User: My target is a hemerythrin-like domain-containing protein, and my binder is an antibody Fv. What site does it face?

Target: MQFQTKMKALRILENEHMLIRSLLHEWYQIMVDVKSTEAMLSKYHKLKLLKEKVTEFLPILDKHQAKEERFFFPVLGSYIGTGQGPILTIEAEHDEMAQYFNHFIGVTNMMELSVEDINLLLNDLNEGYEICMVHMYKEESVLFTMAEKIFKIKDEELLLEALNTKII

Starting design: VH: EVQLVQSGAEVKKPGSSVKVSCKASGYFSTLYSIHWVRQAPGQGLEWIGEIDPAKDKANYNQKFKDRATLTVDKSTSTAYMELSSLRSEDTAVYYCARNRSLPPKIRTLGIWGQGTLVTVSS VL: DIQMTQSPSSVSASVGDRVTITCKASQGISIYLAWYQQKPGKSPKLLIYAAHNLESGVPSRFSDSGSGTDFTLTISSLQPEDFATYFCQQYRSNPLTFGGGTKVEIK

Folding the sequences together gives this model.
Amino acid sequence: MQFQTKMKALRILENEHMLIRSLLHEWYQIMVDVKSTEAMLSKYHKLKLLKEKVTEFLPILDKHQAKEERFFFPVLGSYIGTGQGPILTIEAEHDEMAQYFNHFIGVTNMMELSVEDINLLLNDLNEGYEICMVHMYKEESVLFTMAEKIFKIKDEELLLEALNTKII
Amino acid sequence: EVQLVQSGAEVKKPGSSVKVSCKASGYFSTLYSIHWVRQAPGQGLEWIGEIDPAKDKANYNQKFKDRATLTVDKSTSTAYMELSSLRSEDTAVYYCARNRSLPPKIRTLGIWGQGTLVTVSS
Amino acid sequence: DIQMTQSPSSVSASVGDRVTITCKASQGISIYLAWYQQKPGKSPKLLIYAAHNLESGVPSRFSDSGSGTDFTLTISSLQPEDFATYFCQQYRSNPLTFGGGTKVEIK
Repeated sequence: MQFQTKMKALRILENEHMLIRSLLHEWYQIMVDVKSTEAMLSKYHKLKLLKEKVTEFLPILDKHQAKEERFFFPVLGSYIGTGQGPILTIEAEHDEMAQYFNHFIGVTNMMELSVEDINLLLNDLNEGYEICMVHMYKEESVLFTMAEKIFKIKDEELLLEALNTKII
Repeated sequence: EVQLVQSGAEVKKPGSSVKVSCKASGYFSTLYSIHWVRQAPGQGLEWIGEIDPAKDKANYNQKFKDRATLTVDKSTSTAYMELSSLRSEDTAVYYCARNRSLPPKIRTLGIWGQGTLVTVSS
Repeated sequence: DIQMTQSPSSVSASVGDRVTITCKASQGISIYLAWYQQKPGKSPKLLIYAAHNLESGVPSRFSDSGSGTDFTLTISSLQPEDFATYFCQQYRSNPLTFGGGTKVEIK
């Protein structure tokens, strides 16, 4: 069943998820290409490109997640609480995926890494990718679904104004 | 297939120091943090601190900050924990452990050394 | 420091039993909890990391639940090799702290 919210405010977040998935797919393909490249000079060149793409991606993800944390989660949390349950789990996932992505882009001297170290980095980056993909699905299937059932007209009006800012 | 192999058991007098080594058998990656944890006889686990080999930077449990020193020698793939001003209460098995994950803030301990018994007695 | 309180301190159980171990943090740690198994004379072994993720090679009979302050490790059908001491560990803040342990013994 295709997942689609009827609230305009939440549709902004859903559309941003579509953009984020597209960006994830783009650099994920580069990661696969690094893994399959045997010639070390070419492998390092592609690894540099991958780092550039993930570096460009992360601020976009961060702006999206900041809107959720600043506006969407507090409104939802006023109904369902924030000390336990889905909002707490989802916020922890924001922190966890940021740790994976920031570690990857922060590694220096990538052109001096062994094949084993490159593989470790790529596995680590893949962990961040998987957390992010599952995370967006959880937000859509659980949090947006709850919000559609619970939010009042005033909540939608507030959020439509608050969330309508660019992440690019 | 990385294994952490620690130095052998030590018997020390109160007031002295001990330096426990932790050598990687197999590939030693400077991307992983190394932790030190101790376990007194019949007791639970106590975190001493961690070191990031890539940055040669240690963070300590405040309880040990004045007495513990964590270092890494990258040329030998060996981490060290030195504990000074030993007391009988420091009698414990000392473990090194590698962070499971590359991000240093996701501090779960995936690979453990075999442990080193340090006995402090007069 | 965040205090981690495990209960019970010991459990006497038979093969096939369901065993539940609880871990309580003195303040909120979100999902930043890990579980370890330690057999006599051996180093601890990581079972569950980043809350709810089984380490490679850990049987599916191990699971955990909880968030915030209250966490549970469950062994759905106890096996002979599961008789050990179990520790929780928080990694929300420094210093890392461990629970006091729960010894699972043969009845």

Reply: The site is a largely helical surface that mixes acidic side chains, such as Asp117 and Asp124, with the rings of Tyr100 and His103 and the nonpolar Leu120 and Leu121. All structures and outcomes here come from a structure prediction model, not from measurement, and real binding may differ.

Target residues have no prefix, while H: and L: mark the antibody's heavy and light chains. Numbering runs sequentially along each chain.

User: The first round combines H:Tyr27→Leu and H:Pro103→Ser. What happens?

Reply: H:Tyr27, in CDR-H1, hydrogen-bonds to Ser114 and Asp117 and leans on Glu116. H:Pro103, in CDR-H3, rests against Gln99, Tyr100 and His103. The variant ranks far lower than the start and cannot be placed reliably on the target. Leucine lacks tyrosine's hydroxyl and serine lacks proline's rigid ring, so either loss could be responsible.

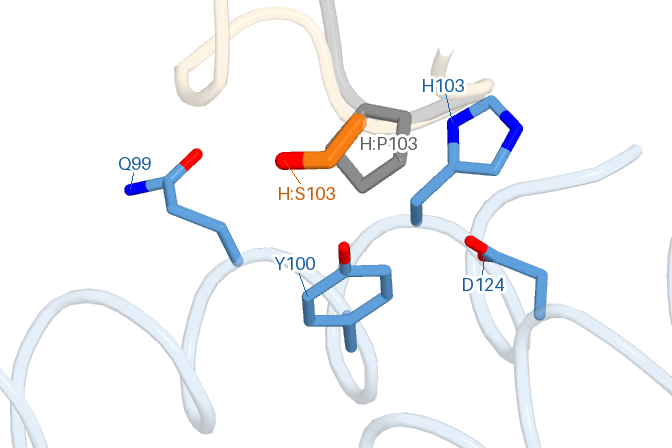
H:Pro103→Ser overlaid on the earlier pose, with the old side chain gray, the new one orange, and target residues Gln99, Tyr100, His103 and Asp124 blue. Dashes in these pictures mark polar contacts in a single prediction; a bond that most other predictions lack is treated as absent in the text.

User: What about H:Leu102→Tyr?

Reply: This CDR-H3 leucine nestles among His103, Leu120, Leu121 and Asp124. With tyrosine there, the design underperforms the start in silico by a wide margin. Its new contacts are uncertain, but the larger, stiffer side chain probably fits this space poorly.

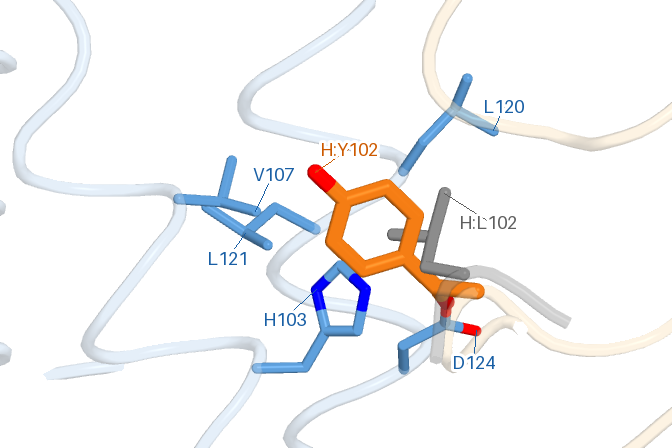
H:Leu102→Tyr beside the target's His103, Val107, Leu120, Leu121 and Asp124.

User: And H:Leu102→Pro with H:Pro103→Ser?

Reply: Together the original residues cover the patch from Gln99 and Tyr100 across to Leu121 and Asp124. Replacing both ranks far below the start, and no dependable binding mode emerges. Shifting the proline along by one position may reshape the loop while removing leucine's reach, though the effects cannot be separated.

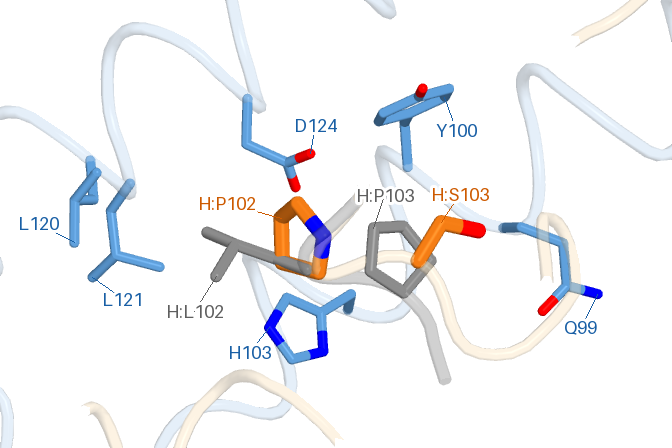
H:Leu102→Pro and H:Pro103→Ser overlaid on the earlier pose, near the target's Tyr100, His103, Leu120 and Leu121.

User: How does H:Pro103→Gln with H:Ile106→Leu fare?

Reply: Both CDR-H3 residues lie against Gln99 and Tyr100, and the proline also meets His103. This pair ranks much lower than the start, with its placement unresolved. Glutamine may loosen the backbone, and leucine branches differently from isoleucine, so either could spoil the fit.

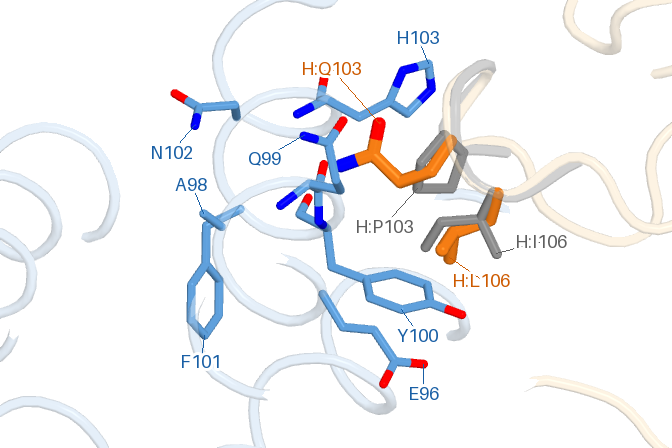
H:Pro103→Gln and H:Ile106→Leu overlaid on the earlier pose, near the target's Glu96, Gln99, Tyr100 and His103.

User: What does H:Leu31→Thr do?

Reply: H:Leu31, in CDR-H1, touches Asp117 and Leu121. The substitution heavily underperforms the start in silico. The modelled complex is too uncertain to read, but threonine is plausibly too short and polar to cover Leu121.

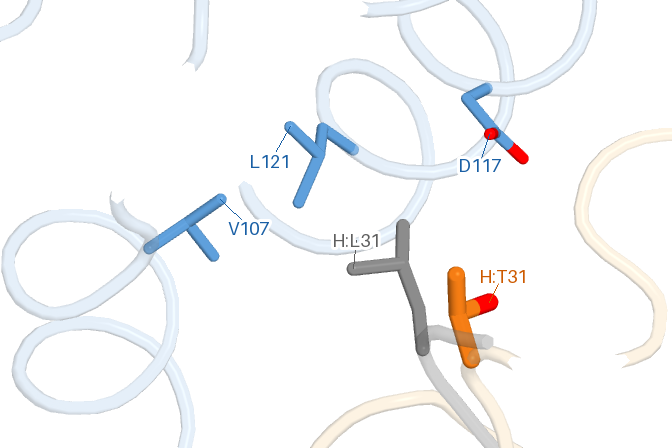
H:Leu31→Thr overlaid on the earlier pose, beside the target's Val107, Asp117 and Leu121.

User: What about H:Leu102→Pro with H:Thr108→Val?

Reply: The leucine sits by His103, Leu120, Leu121 and Asp124, whereas H:Thr108, later in CDR-H3, has no lasting target contact. The variant ranks lower, so the start remains the current lead. No trustworthy pose is available. Losing leucine's packing seems the likelier cause, although valine could also affect the loop.

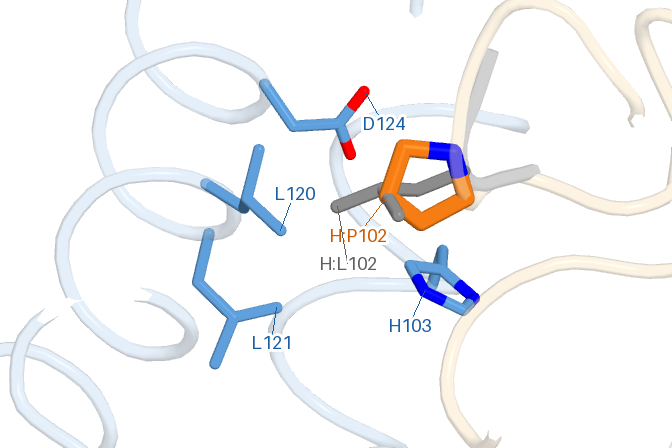
H:Leu102→Pro overlaid on the earlier pose, among the target's His103, Leu120, Leu121 and Asp124.

User: How do H:Lys55→Asp and H:Ala58→Thr do together?

Reply: Both positions are in CDR-H2, and neither consistently touches the target. This design outperforms the start in silico and becomes the current lead, carrying both substitutions forward. The new residues make no steady contact either, but H:Arg100 in CDR-H3 gains a salt bridge to Glu127. The benefit may be indirect, and the contacts do not show how either substitution produces it.

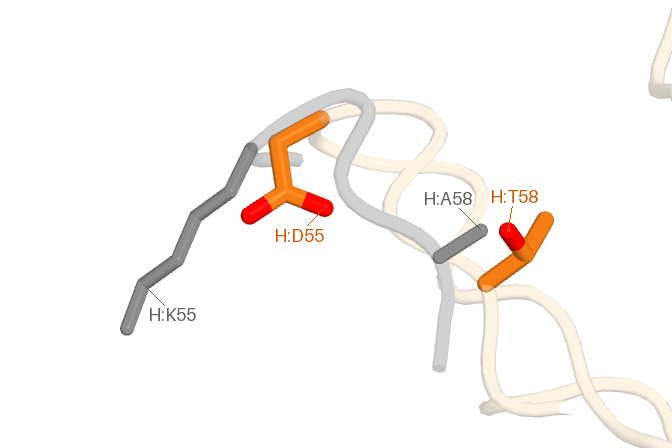
H:Lys55→Asp and H:Ala58→Thr, with no target residue near enough to draw.

User: What follows from H:Arg100→Gln with H:Pro103→Ser?

Reply: The arginine makes that bridge to Glu127, and the proline lies against Gln99, Tyr100 and His103. The result ranks far lower than the current lead and has no clear docking position. Neutral glutamine cannot form a salt bridge. Every variant replacing H:Pro103 also falls sharply, suggesting that the ring matters, though none changes it alone.

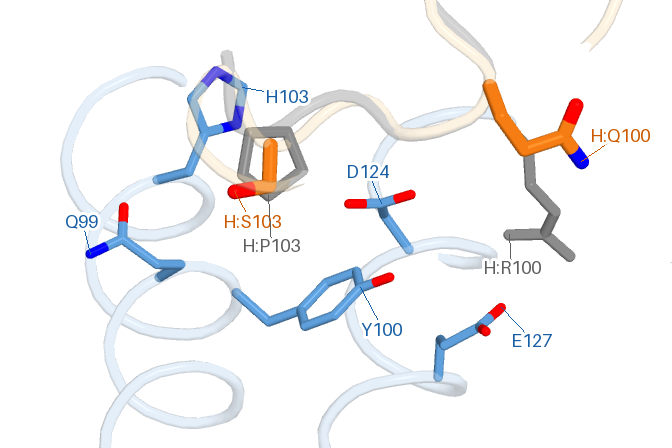
H:Arg100→Gln and H:Pro103→Ser overlaid on the earlier pose, near the target's Gln99, Tyr100, His103 and Glu127.

User: On the light chain, what about L:Asn53→Arg?

Reply: This CDR-L2 asparagine has no persistent contact with the target. Arginine ranks far higher and joins the current lead. It now lies against Ile131, probably because its long side chain spans a gap that asparagine cannot. Its positive charge may also suit the nearby glutamates.

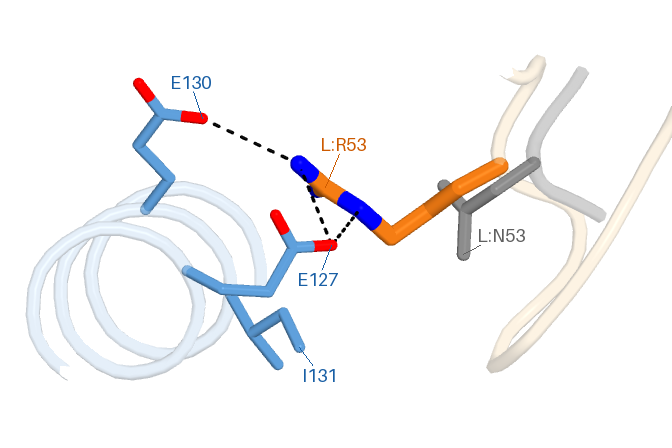
L:Asn53→Arg beside the target's Glu127, Glu130 and Ile131.

User: And H:Leu102→Ile with L:Tyr32→Thr?

Reply: In the current lead, the leucine contacts Leu120, Leu121 and Asp124, and its backbone hydrogen-bonds to Asp124. L:Tyr32, in CDR-L1, hydrogen-bonds to Asp95. The pair ranks higher, and both substitutions are kept.

H:Ile102 retains leucine's contacts and adds His103, which H:Pro104 now touches too. L:Thr32 gives up the bond to Asp95. A snugger fit around His103 may outweigh that loss, but neither substitution can be credited alone.

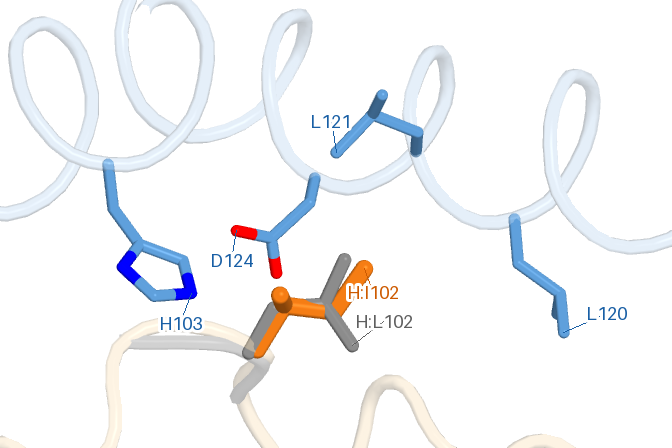
H:Leu102→Ile among the target's His103, Leu120, Leu121 and Asp124.

User: What happens with H:Ile102→Asn?

Reply: Isoleucine fills the space between His103, Leu120, Leu121 and Asp124. Asparagine underperforms it in silico. The new residue hydrogen-bonds to His103 and Asp124, and L:Tyr49 gains packing against Glu127, but H:Asn102 touches neither target leucine. The added polar bonds apparently do not repay the lost nonpolar contact.

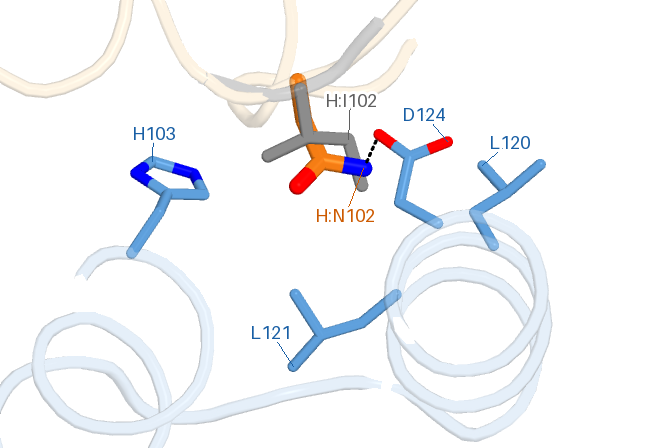
H:Ile102→Asn among the target's His103, Leu120, Leu121 and Asp124.

User: How about H:Ile106→Thr?

Reply: H:Ile106 rests on Gln99 and Tyr100. This round ranks far below the current lead. Threonine only grazes Gln99 and no longer reaches Tyr100, suggesting that this spot needs more nonpolar bulk against the aromatic ring.

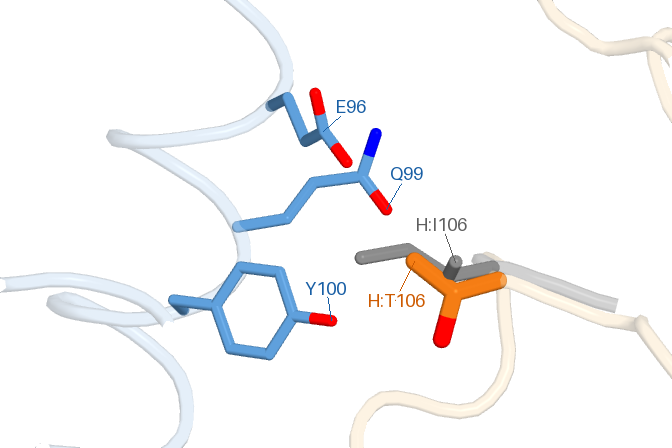
H:Ile106→Thr beside the target's Glu96, Gln99 and Tyr100.

User: What do H:Leu31→Phe and H:Tyr32→Leu do?

Reply: In the current lead's CDR-H1, H:Leu31 contacts Met111, Asp117 and Leu121, while H:Tyr32 just brushes Leu120. The combination ranks lower.

H:Phe31 trades Met111 for Leu113, and H:Leu32 settles against Leu120. Gains elsewhere include a salt bridge from L:Arg53 to Glu127, but H:Tyr27 loses Leu120, and both H:Pro103 and H:Pro104 lose His103. The altered side chains may shift the antibody enough to disturb CDR-H3 packing, though their separate roles are unknown.

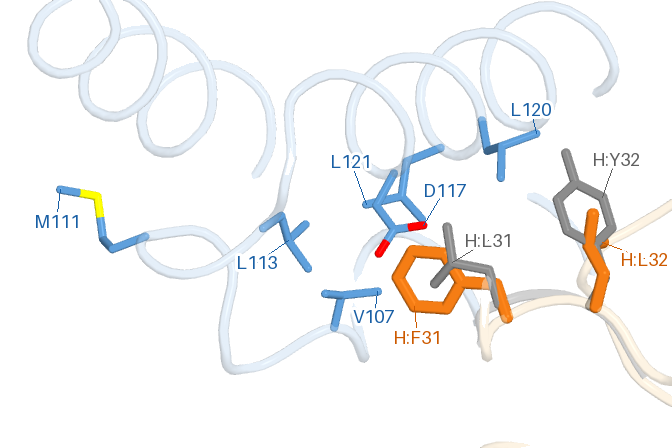
H:Leu31→Phe and H:Tyr32→Leu near the target's Met111, Leu113, Asp117, Leu120 and Leu121.

User: And H:Ile102→Arg?

Reply: The isoleucine again starts in contact with His103, Leu120, Leu121 and Asp124. In silico, arginine greatly underperforms the current lead. It forms a salt bridge with Asp124 and a hydrogen bond to the Leu120 backbone, but loses His103 and Leu121. The H:Arg100 bridge to Glu127, the H:Ser101 hydrogen bond to Tyr100 and the H:Tyr27 contact with Leu120 also disappear. Accommodating so long a charged side chain probably unsettles its surroundings.

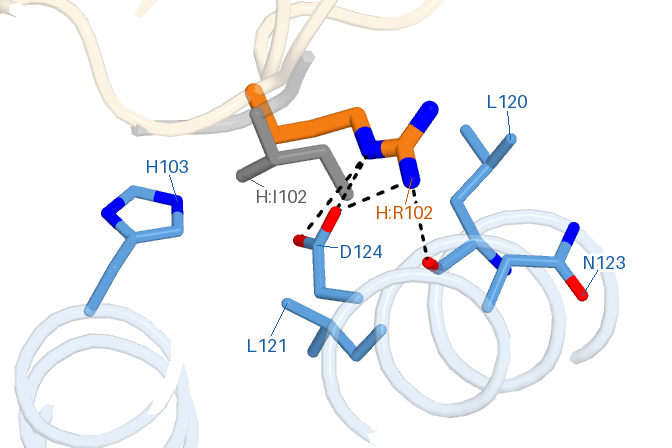
H:Ile102→Arg among the target's His103, Leu120, Leu121, Asn123 and Asp124.

User: Which design ranks highest overall?

Reply: It carries H:Lys55→Asp, H:Ala58→Thr, H:Leu102→Ile, L:Tyr32→Thr and L:Asn53→Arg. It ranks far higher than the start, and its interface is predicted with confidence.

Final design: VH: EVQLVQSGAEVKKPGSSVKVSCKASGYFSTLYSIHWVRQAPGQGLEWIGEIDPADDKTNYNQKFKDRATLTVDKSTSTAYMELSSLRSEDTAVYYCARNRSIPPKIRTLGIWGQGTLVTVSS VL: DIQMTQSPSSVSASVGDRVTITCKASQGISITLAWYQQKPGKSPKLLIYAAHRLESGVPSRFSDSGSGTDFTLTISSLQPEDFATYFCQQYRSNPLTFGGGTKVEIK

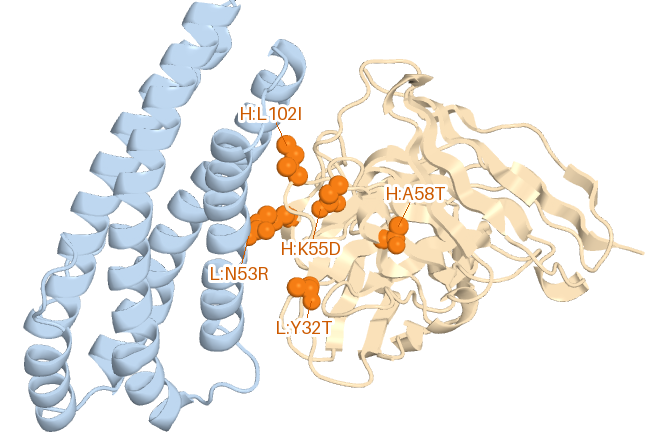
The whole final complex, with the target pale blue, the binder pale orange and side chains that differ from the start as orange spheres.

User: What does this target want from a binder?

Reply: The predictions favor a closely fitted, nonpolar CDR-H3 core. That means a medium-sized aliphatic residue such as H:Ile102 against Leu120 and Leu121, H:Ile106 against Tyr100, and probably the rigid H:Pro103 against His103. In CDR-H1, they favor H:Leu31 over Leu121. H:Tyr27 and H:Ser29 hydrogen-bond to Asp117, though their individual importance is untested.

Around that core, the predictions favor long, positive side chains. In the final model, L:Arg53 touches Ile131 and forms salt bridges with Glu93 and Glu96, while H:Arg100 pairs with Glu127.

They disfavor threonine in place of H:Leu31 or H:Ile106, and tyrosine, asparagine, arginine or probably proline in place of H:Ile102. An extra hydrogen bond or salt bridge is not expected to help when it costs the central nonpolar fit.